# Minibinder edits against GrdX from Proteinivoraceae

Target, GrdX: MLVITNNCMVEEHCYNRKITIIKVETLMEVLIKGRDLVHKNYNLLNHPLCTSIKPYPNLYKTILLEEGERVDFASVNLIENAIGVAKKFAEREMVALSNDVLKDYQLIDYGVFLETIK

Starting binder: DDDEFDEEFLKAFKRFLENLSDSDDYEIALIVLASMYRVFSKRKGDSEAVEEFKRLLLKRIEELAKKLQ

Predicted structure:
């Protein structure tokens, strides 16, 4: 299992559990890195849109992959759709997000990650 | 322990649901909430907080599906 995330709570968990992780800074970087790996025969283990439903984008994203033997076209379709959604949000005018809202988004991403891995 | 985290998670999710707007893409919202529900529905014996979370998820999914009709 390989994890790509911009969420420091996920990063700390993976470090403590010796889970292979790629830490990046932005949600778009998570998705682009994921797309690169999908084309290198990695399969998505989770839905990359899980938690990304707002006009204010959830700034935190965690995706899980496993190495496969060939390009998985279902994974290609999922990651491309997620990138398209992320671009749509980036084009919207943003209202300032409070620190409390940002912390909630981080906690939601982390909680979904924890449930996904068990 | 896990119950404390589950309570904080539930509170964050309730605030998240309050911030959903009617101008959101209901189809994308439905996909995301259904994906969350699928993740959390794999296990039994969940805490009271996680059971309430799953109930709120399902209720919101049903409301969004109704608006897409």
């Amino acid at each position: 299992m390989l994890v790509i995330t911009n969420n420091c709570m996920v990063e700390e968990h993976c470090y403590n559990r010796k889970i292979t992780i790629i830490k990046v800074e932005t949600l778009m970087e998570v998705l682009i890195k994921g797309r690169d790996l999908v084309h290198k025969n990695y399969n998505l283990l989770n839905h990359p849109l899980c938690t990304s439903i707002k006009p204010y984008p959830n700034l935190y994203k965690t995706i899980l992959l496993e190495e496969g033997e060939r390009v998985d076209f279902a994974s290609v379709n999922l990651i491309e759709n997620a990138i398209g959604v992320a671009k749509k949000f980036a084009e919207r005018e943003m209202v300032a997000l409070s620190n409390d809202v940002l912390k909630d988004y981080q906690l939601i991403d982390y909680g979904v990650f924890l449930e996904t891995i068990k | 322990d896990d119950d404390e985290f589950d309570e904080e998670f539930l509170k964050a999710f309730k605030r998240f649901l309050e911030n959903l707007s009617d101008s959101d893409d209901y189809e994308i919202a439905l996909i995301v909430l259904a994906s969350m529900y699928r993740v959390f529905s794999k296990r039994k014996g969940d805490s009271e907080a996680v059971e309430e979370f799953k109930r709120l998820l399902l209720k919101r999914i049903e409301e969004l599906a109704k608006k897409l009709q």

All structures and binding outcomes here are computed, not measured.

## Arg15→Gln + Ile28→Asn + Ser35→Asn + Arg43→Glu

The starting binder is the baseline. Its Arg15 and Arg43 form salt bridges with target Asp104 and Glu115, while Ile28 meets target Val85 and Ser35 meets target His47 and Cys50. With these edits, predicted binding weakens sharply. No reliable pose emerges. Removing both positive charges and making a greasy contact polar are plausible causes.

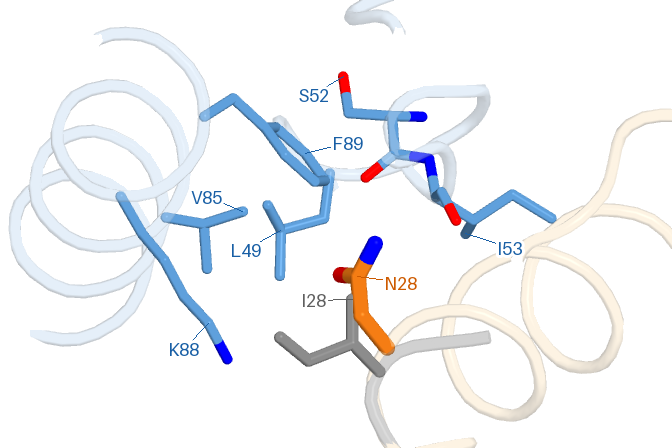
Ile28→Asn overlaid on the baseline pose near target Val85 and Phe89, with the old side chain gray, the new one orange and target residues blue. The close-ups each come from a single predicted structure, whose polar contacts are dashed; only those that persist from model to model count as bonds in the text.

## Glu8→Asp + Ala12→Arg + Phe16→Tyr + Met36→Leu

On the target, Glu8 grazes Leu107, Ala12 lies against Asp104 and Ile108, Phe16 against Ile53, Tyr105 and Ile108, and Met36 against Cys50 and Thr51. Scoring this trial suggests much poorer binding. Its placement is uncertain. Arginine may not fit alanine's space, and tyrosine may bury a hydroxyl among hydrophobic groups.

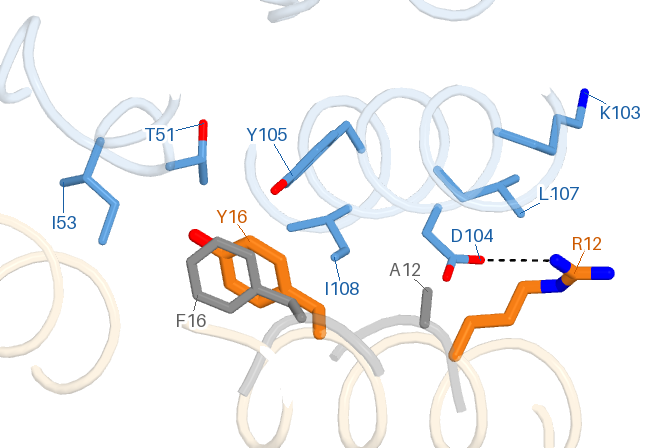
Phe16→Tyr and Ala12→Arg with target Ile53, Asp104, Tyr105 and Ile108.

## Ala12→Ile + Phe13→Ser + Met36→Trp + Val39→Tyr

Ala12 and, faintly, Phe13 touch target Ile108. Met36 meets target Cys50 and Thr51, and Val39 meets target Glu115 and Thr116. Against the baseline, this variant's predicted binding is far worse. It has no dependable pose, perhaps because three bulkier side chains crowd the interface.

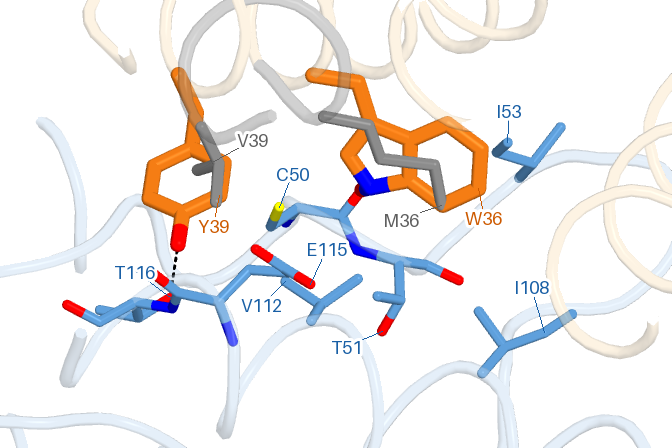
Met36→Trp and Val39→Tyr with target Cys50, Thr51, Glu115 and Thr116.

## Ala12→Trp + Ile31→Thr

Ala12 sits against target Asp104 and Ile108, and Ile31 brushes target His47. The variant's modelled hold is much looser than the baseline's. Its position on the target is unresolved. A large indole in place of a methyl could push the helices apart, though the threonine may also contribute.

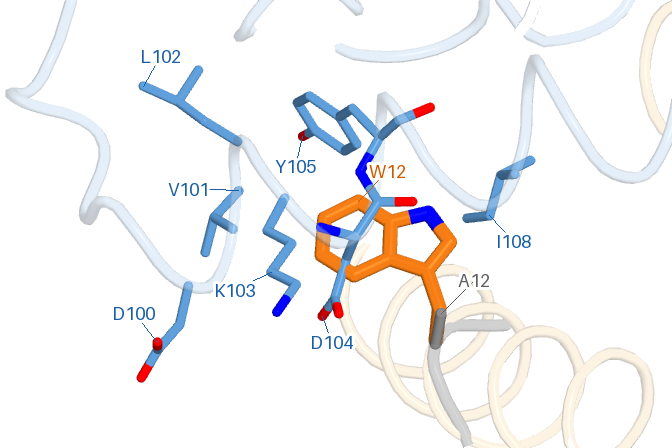
Ala12→Trp overlaid on the baseline pose near target Asp104, Tyr105 and Ile108.

## Phe13→Met + Asp24→Ile + Ala29→Leu + Val32→Phe

Phe13, Asp24 and Ala29 only skim target Ile108, Lys54 and Ile53, respectively. Val32 nestles along the target loop from Leu49 to Ile53. With these edits, predicted binding drops steeply.

Met13 engages target Ile108, and Ile24 and Leu29 both engage target Ile53. However, Phe32 misses target Leu49 and Ser52, and binder residues 20, 35 and 36 lose contacts along that stretch. The added bulk may unseat the second helix.

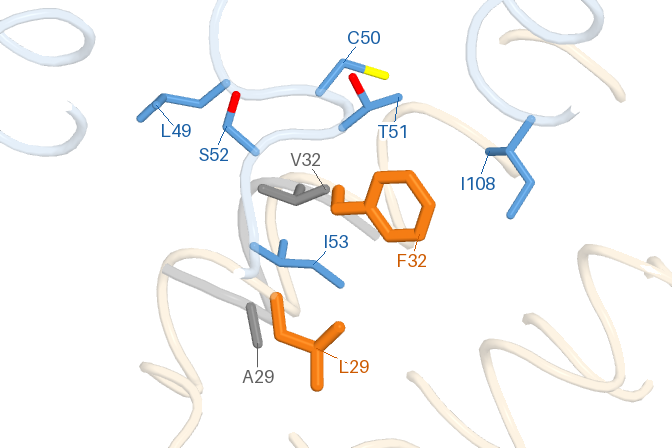
Val32→Phe and Ala29→Leu with target Leu49 through Ile53.

## Phe13→Trp + Arg43→Tyr

Phe13 grazes target Ile108, while Arg43 pairs with target Glu115 and rests against target Lys118. Scoring the pair suggests far poorer binding. No trustworthy pose is found. Tyrosine cannot supply the salt bridge, and tryptophan may disturb the binder's own packing.

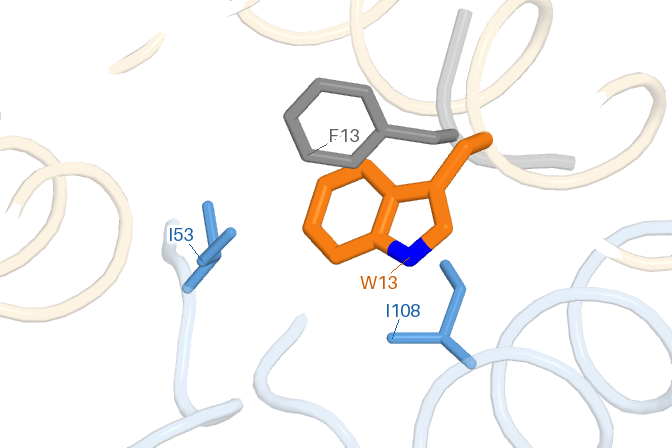
Phe13→Trp with target Ile53 and Ile108.

## Arg15→Tyr + Asn19→Asp

Arg15 bridges to target Asp104, and Asn19 makes a backbone hydrogen bond with target Lys54. Compared with the baseline, binding is predicted to be much worse. Tyr15 finds no lasting partner, and Asp19 merely brushes target Lys54 and Tyr105. Losing both polar links probably loosens this end of the first helix.

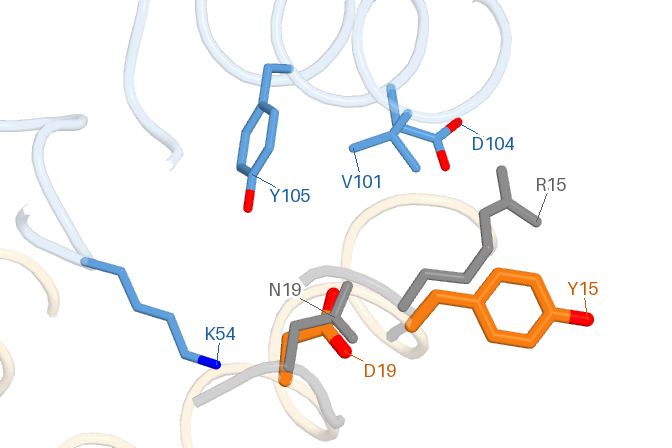
Asn19→Asp and Arg15→Tyr with target Lys54, Asp104 and Tyr105.

## Asp25→Glu + Ala29→Met

Asp25 forms a salt bridge with target Lys88, and Ala29 lightly touches target Ile53. Judged against the baseline, the computed hold is far looser. The pose is uncertain. Glutamate keeps the charge but may misplace it, and methionine, like the earlier leucine, may be too large for position 29.

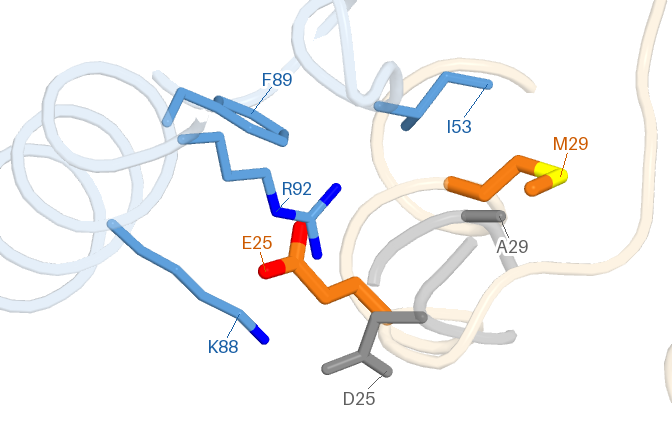
Asp25→Glu and Ala29→Met overlaid on the baseline pose near target Ile53 and Lys88.

## Phe9→Val + Ser35→Tyr

Phe9 covers target Ile108 and Gly111, and Ser35 adjoins target His47 and Cys50. With these edits, modelled binding weakens greatly.

Val9 only skims target Leu107 and Gly111, while Tyr35 adds target Asn46. Binder Glu8 and Phe13 gain contacts, but Phe5, Ala12 and Met36 lose some. Valine probably cannot fill the hollow that glycine leaves on the target helix.

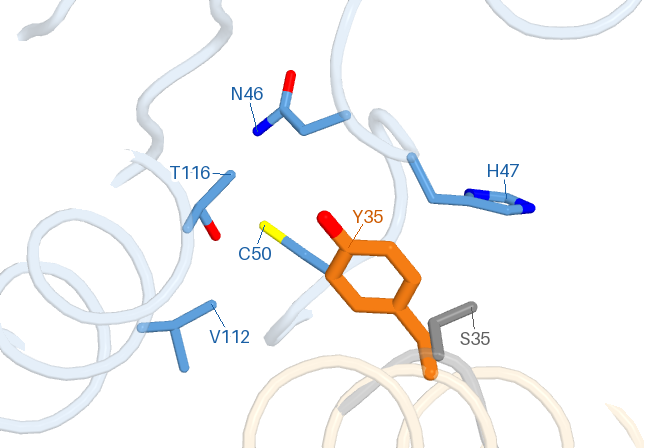
Ser35→Tyr with target Asn46, His47 and Cys50.

## Phe13→His + Phe40→Val

Phe13 has marginal contact with target Ile108, and Phe40 lies against target Val112 and Glu115. Scoring these edits suggests much poorer binding. The variant cannot be placed reliably. Both edits reduce hydrophobic surface, which may matter within the binder as well as at the interface.

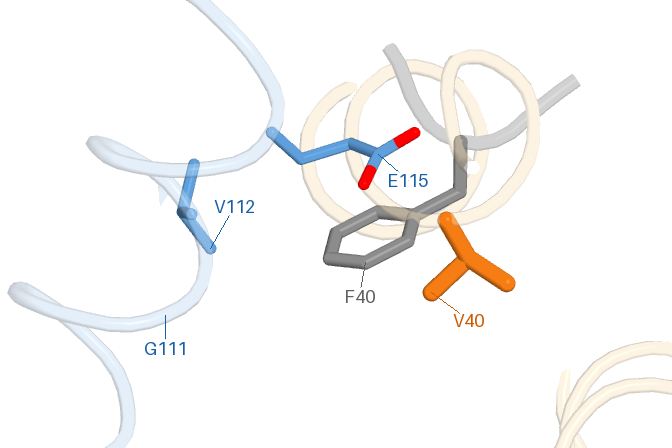
Phe40→Val overlaid on the baseline pose near target Gly111, Val112 and Glu115.

## Phe9→Tyr + Arg15→Tyr + Asp24→Pro + Ser35→Ala

On the target, Phe9 meets Ile108 and Gly111, Arg15 pairs with Asp104, Asp24 grazes Lys54, and Ser35 meets His47 and Cys50. This variant's computed binding is far worse than the baseline's. No convincing pose results. Likely costs include the missing arginine charge and a hydroxyl in a nonpolar site at position 9.

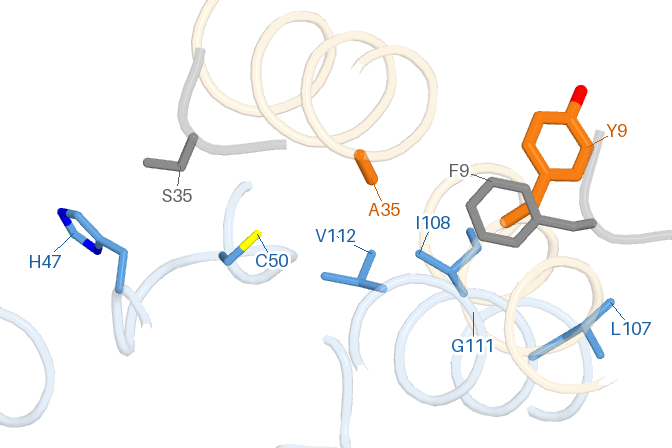
Phe9→Tyr and Ser35→Ala overlaid on the baseline pose near target His47, Cys50, Ile108 and Gly111.

## Ala12→Met + Ser21→Asp + Ile31→Ala + Ser35→Pro

Ala12 faces target Asp104 and Ile108, and Ser21 has no regular partner. Ile31 brushes target His47, which Ser35 contacts along with Cys50. The variant's predicted hold is much looser than the baseline's. Its pose is unsettled. Proline may kink the second helix, and methionine may overfill position 12.

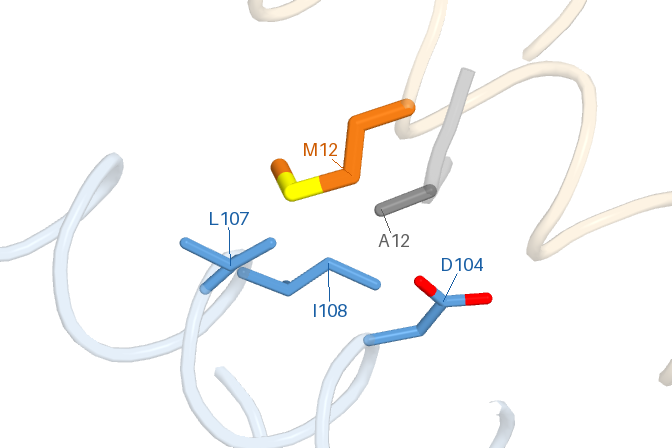
Ala12→Met with target Asp104, Leu107 and Ile108.

## Leu20→Ala + Ser35→Glu

Leu20, in a binder loop, leans on target Ile53, and Ser35 sits against target His47 and Cys50. With these edits, predicted binding improves, and both carry into the new baseline.

Ala20 has no lasting target contact, Glu35 keeps serine's partners, and binder Met36 leaves target Cys50. The contacts do not explain the gain. Glutamate may suit the nearby histidine or stabilize the helix, but neither edit is tested alone.

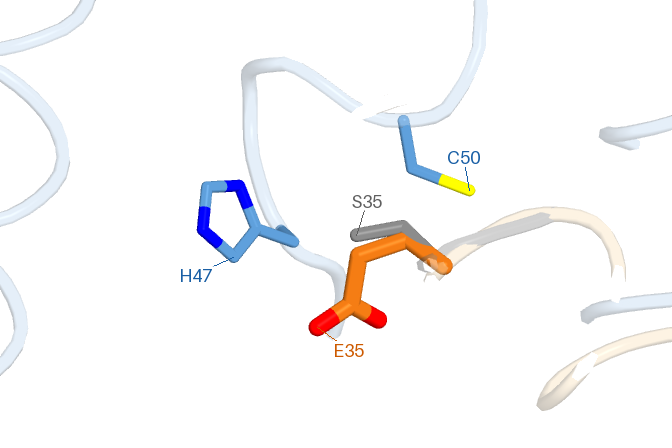
Ser35→Glu with target His47 and Cys50.

## Ile28→Leu + Ile31→Met + Gly45→Lys + Asp46→Leu

Ile28 contacts target Val85, and Ile31 skims target His47 and Leu49. Gly45 has no steady partner, while Asp46 sits near the like-charged target Glu115. Scoring this trial suggests better binding, and all four edits join the baseline.

Leu28 reaches target Phe89 as well as Val85, and Leu46 grazes Glu115 without repelling it. Met31 and Lys45 leave their contacts unchanged. Broader hydrophobic contact and relief of repulsion could both help, though their shares are unknown.

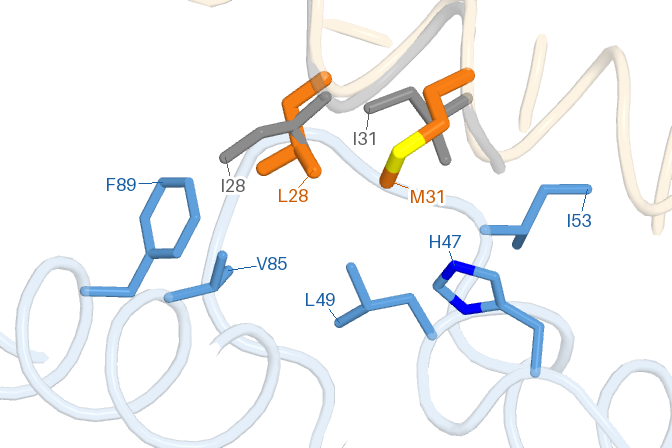
Ile28→Leu and Ile31→Met with target His47, Leu49, Val85 and Phe89.

## Phe5→Ile + Phe9→Tyr + Met31→Leu + Phe40→His

On the target, Phe5 spans Leu107, Tyr110, Gly111 and Leu114, Phe9 covers Ile108 and Gly111, and Phe40 meets Val112 and Glu115. Met31 brushes target His47 and Leu49. Against the baseline, modelled binding is far worse. No credible pose remains, possibly because three phenylalanines along one target helix become smaller or more polar together.

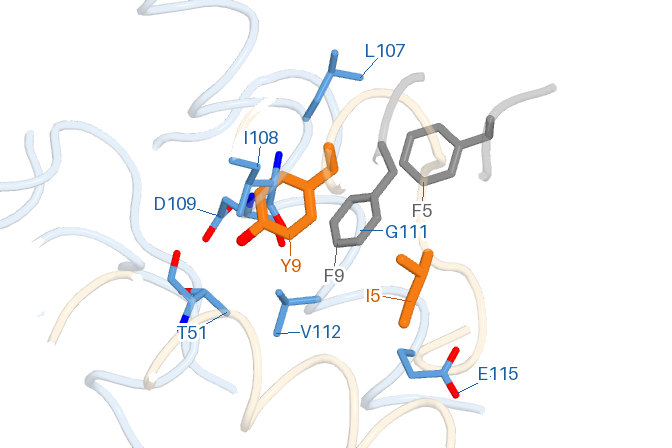
Phe5→Ile and Phe9→Tyr overlaid on the baseline pose near target Leu107, Ile108 and Gly111.

## Val50→Arg + Phe53→Gln

Both residues lie in the binder's third helix, without steady target contact. Judged against the baseline, the predicted hold is looser.

Arg50 forms a salt bridge with target Glu115, but binder Arg43 loses its own, and Gln53 stays clear of the target. Elsewhere, binder Asp24 pairs with target Arg92, Phe13 and Phe16 gain contacts, and Phe5 loses target Leu107. One bridge to Glu115 apparently replaces another, while the polar residues may weaken the binder's core.

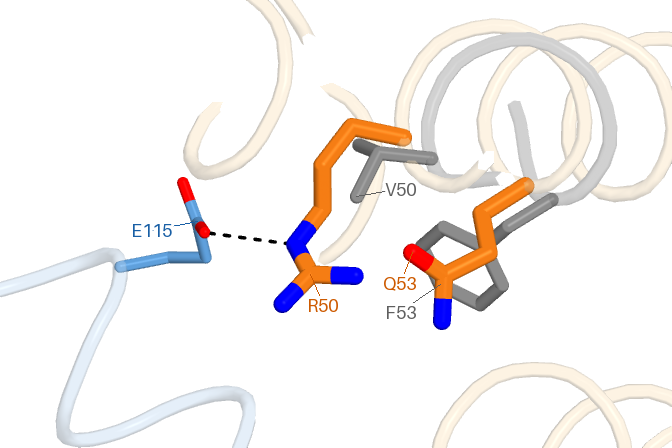
Val50→Arg and Phe53→Gln with target Glu115.

## Met36→Phe + Val39→Thr

Met36 now rests against target Ile53 and Val112, and Val39 against target Glu115 and Thr116. With these edits, predicted binding weakens sharply.

Phe36 reaches target Cys50, Thr51, Ile108 and Val112 but leaves Ile53, and Thr39 keeps only Glu115. Binder Asp25, Leu28 and Glu35 lose target Lys88, Phe89 and Cys50, respectively. The rigid ring may shift the second helix, sacrificing contacts along its length.

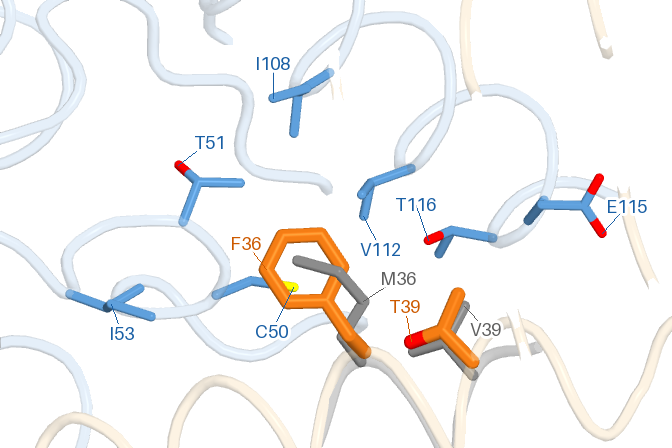
Met36→Phe and Val39→Thr with target Cys50, Ile53, Val112, Glu115 and Thr116.

## Resulting design

The overall best design carries Leu20→Ala + Ile28→Leu + Ile31→Met + Ser35→Glu + Gly45→Lys + Asp46→Leu. It is predicted to bind better than the start, with a confidently modelled interface.

Final binder: DDDEFDEEFLKAFKRFLENASDSDDYELALMVLAEMYRVFSKRKKLSEAVEEFKRLLLKRIEELAKKLQ

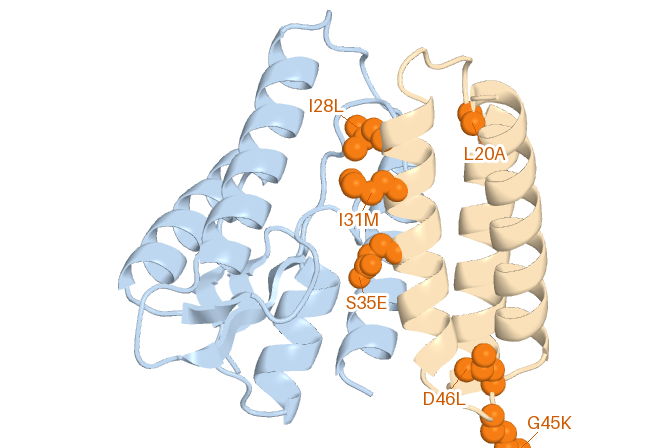
The final complex, with the target pale blue, the binder pale orange and side chains that differ from the start as orange spheres.

## What GrdX wants from a binder

The predictions favor hydrophobic coverage of the target helix from Asp104 to Thr116, using binder Phe5, Phe9 and Phe40, a small Ala12 and a compact Val39. Binder Phe13, Phe16, Val32, Leu33 and the flexible Met36 surround target Ile53, while Leu28 spans target Val85 and Phe89.

Around these, the favored design pairs binder Arg15 with target Asp104, Arg43 with target Glu115 and Asp25 with target Lys88. It also places Glu35 beside target His47 and has no acid at binder position 46.

The predictions argue against extra bulk at binder positions 12, 29, 32 and 36, smaller or more polar replacements for the phenylalanines, and removal of the salt bridges. A new contact is a poor guide when others are lost with it. Every trial combines edits, so these preferences for individual positions remain inferences.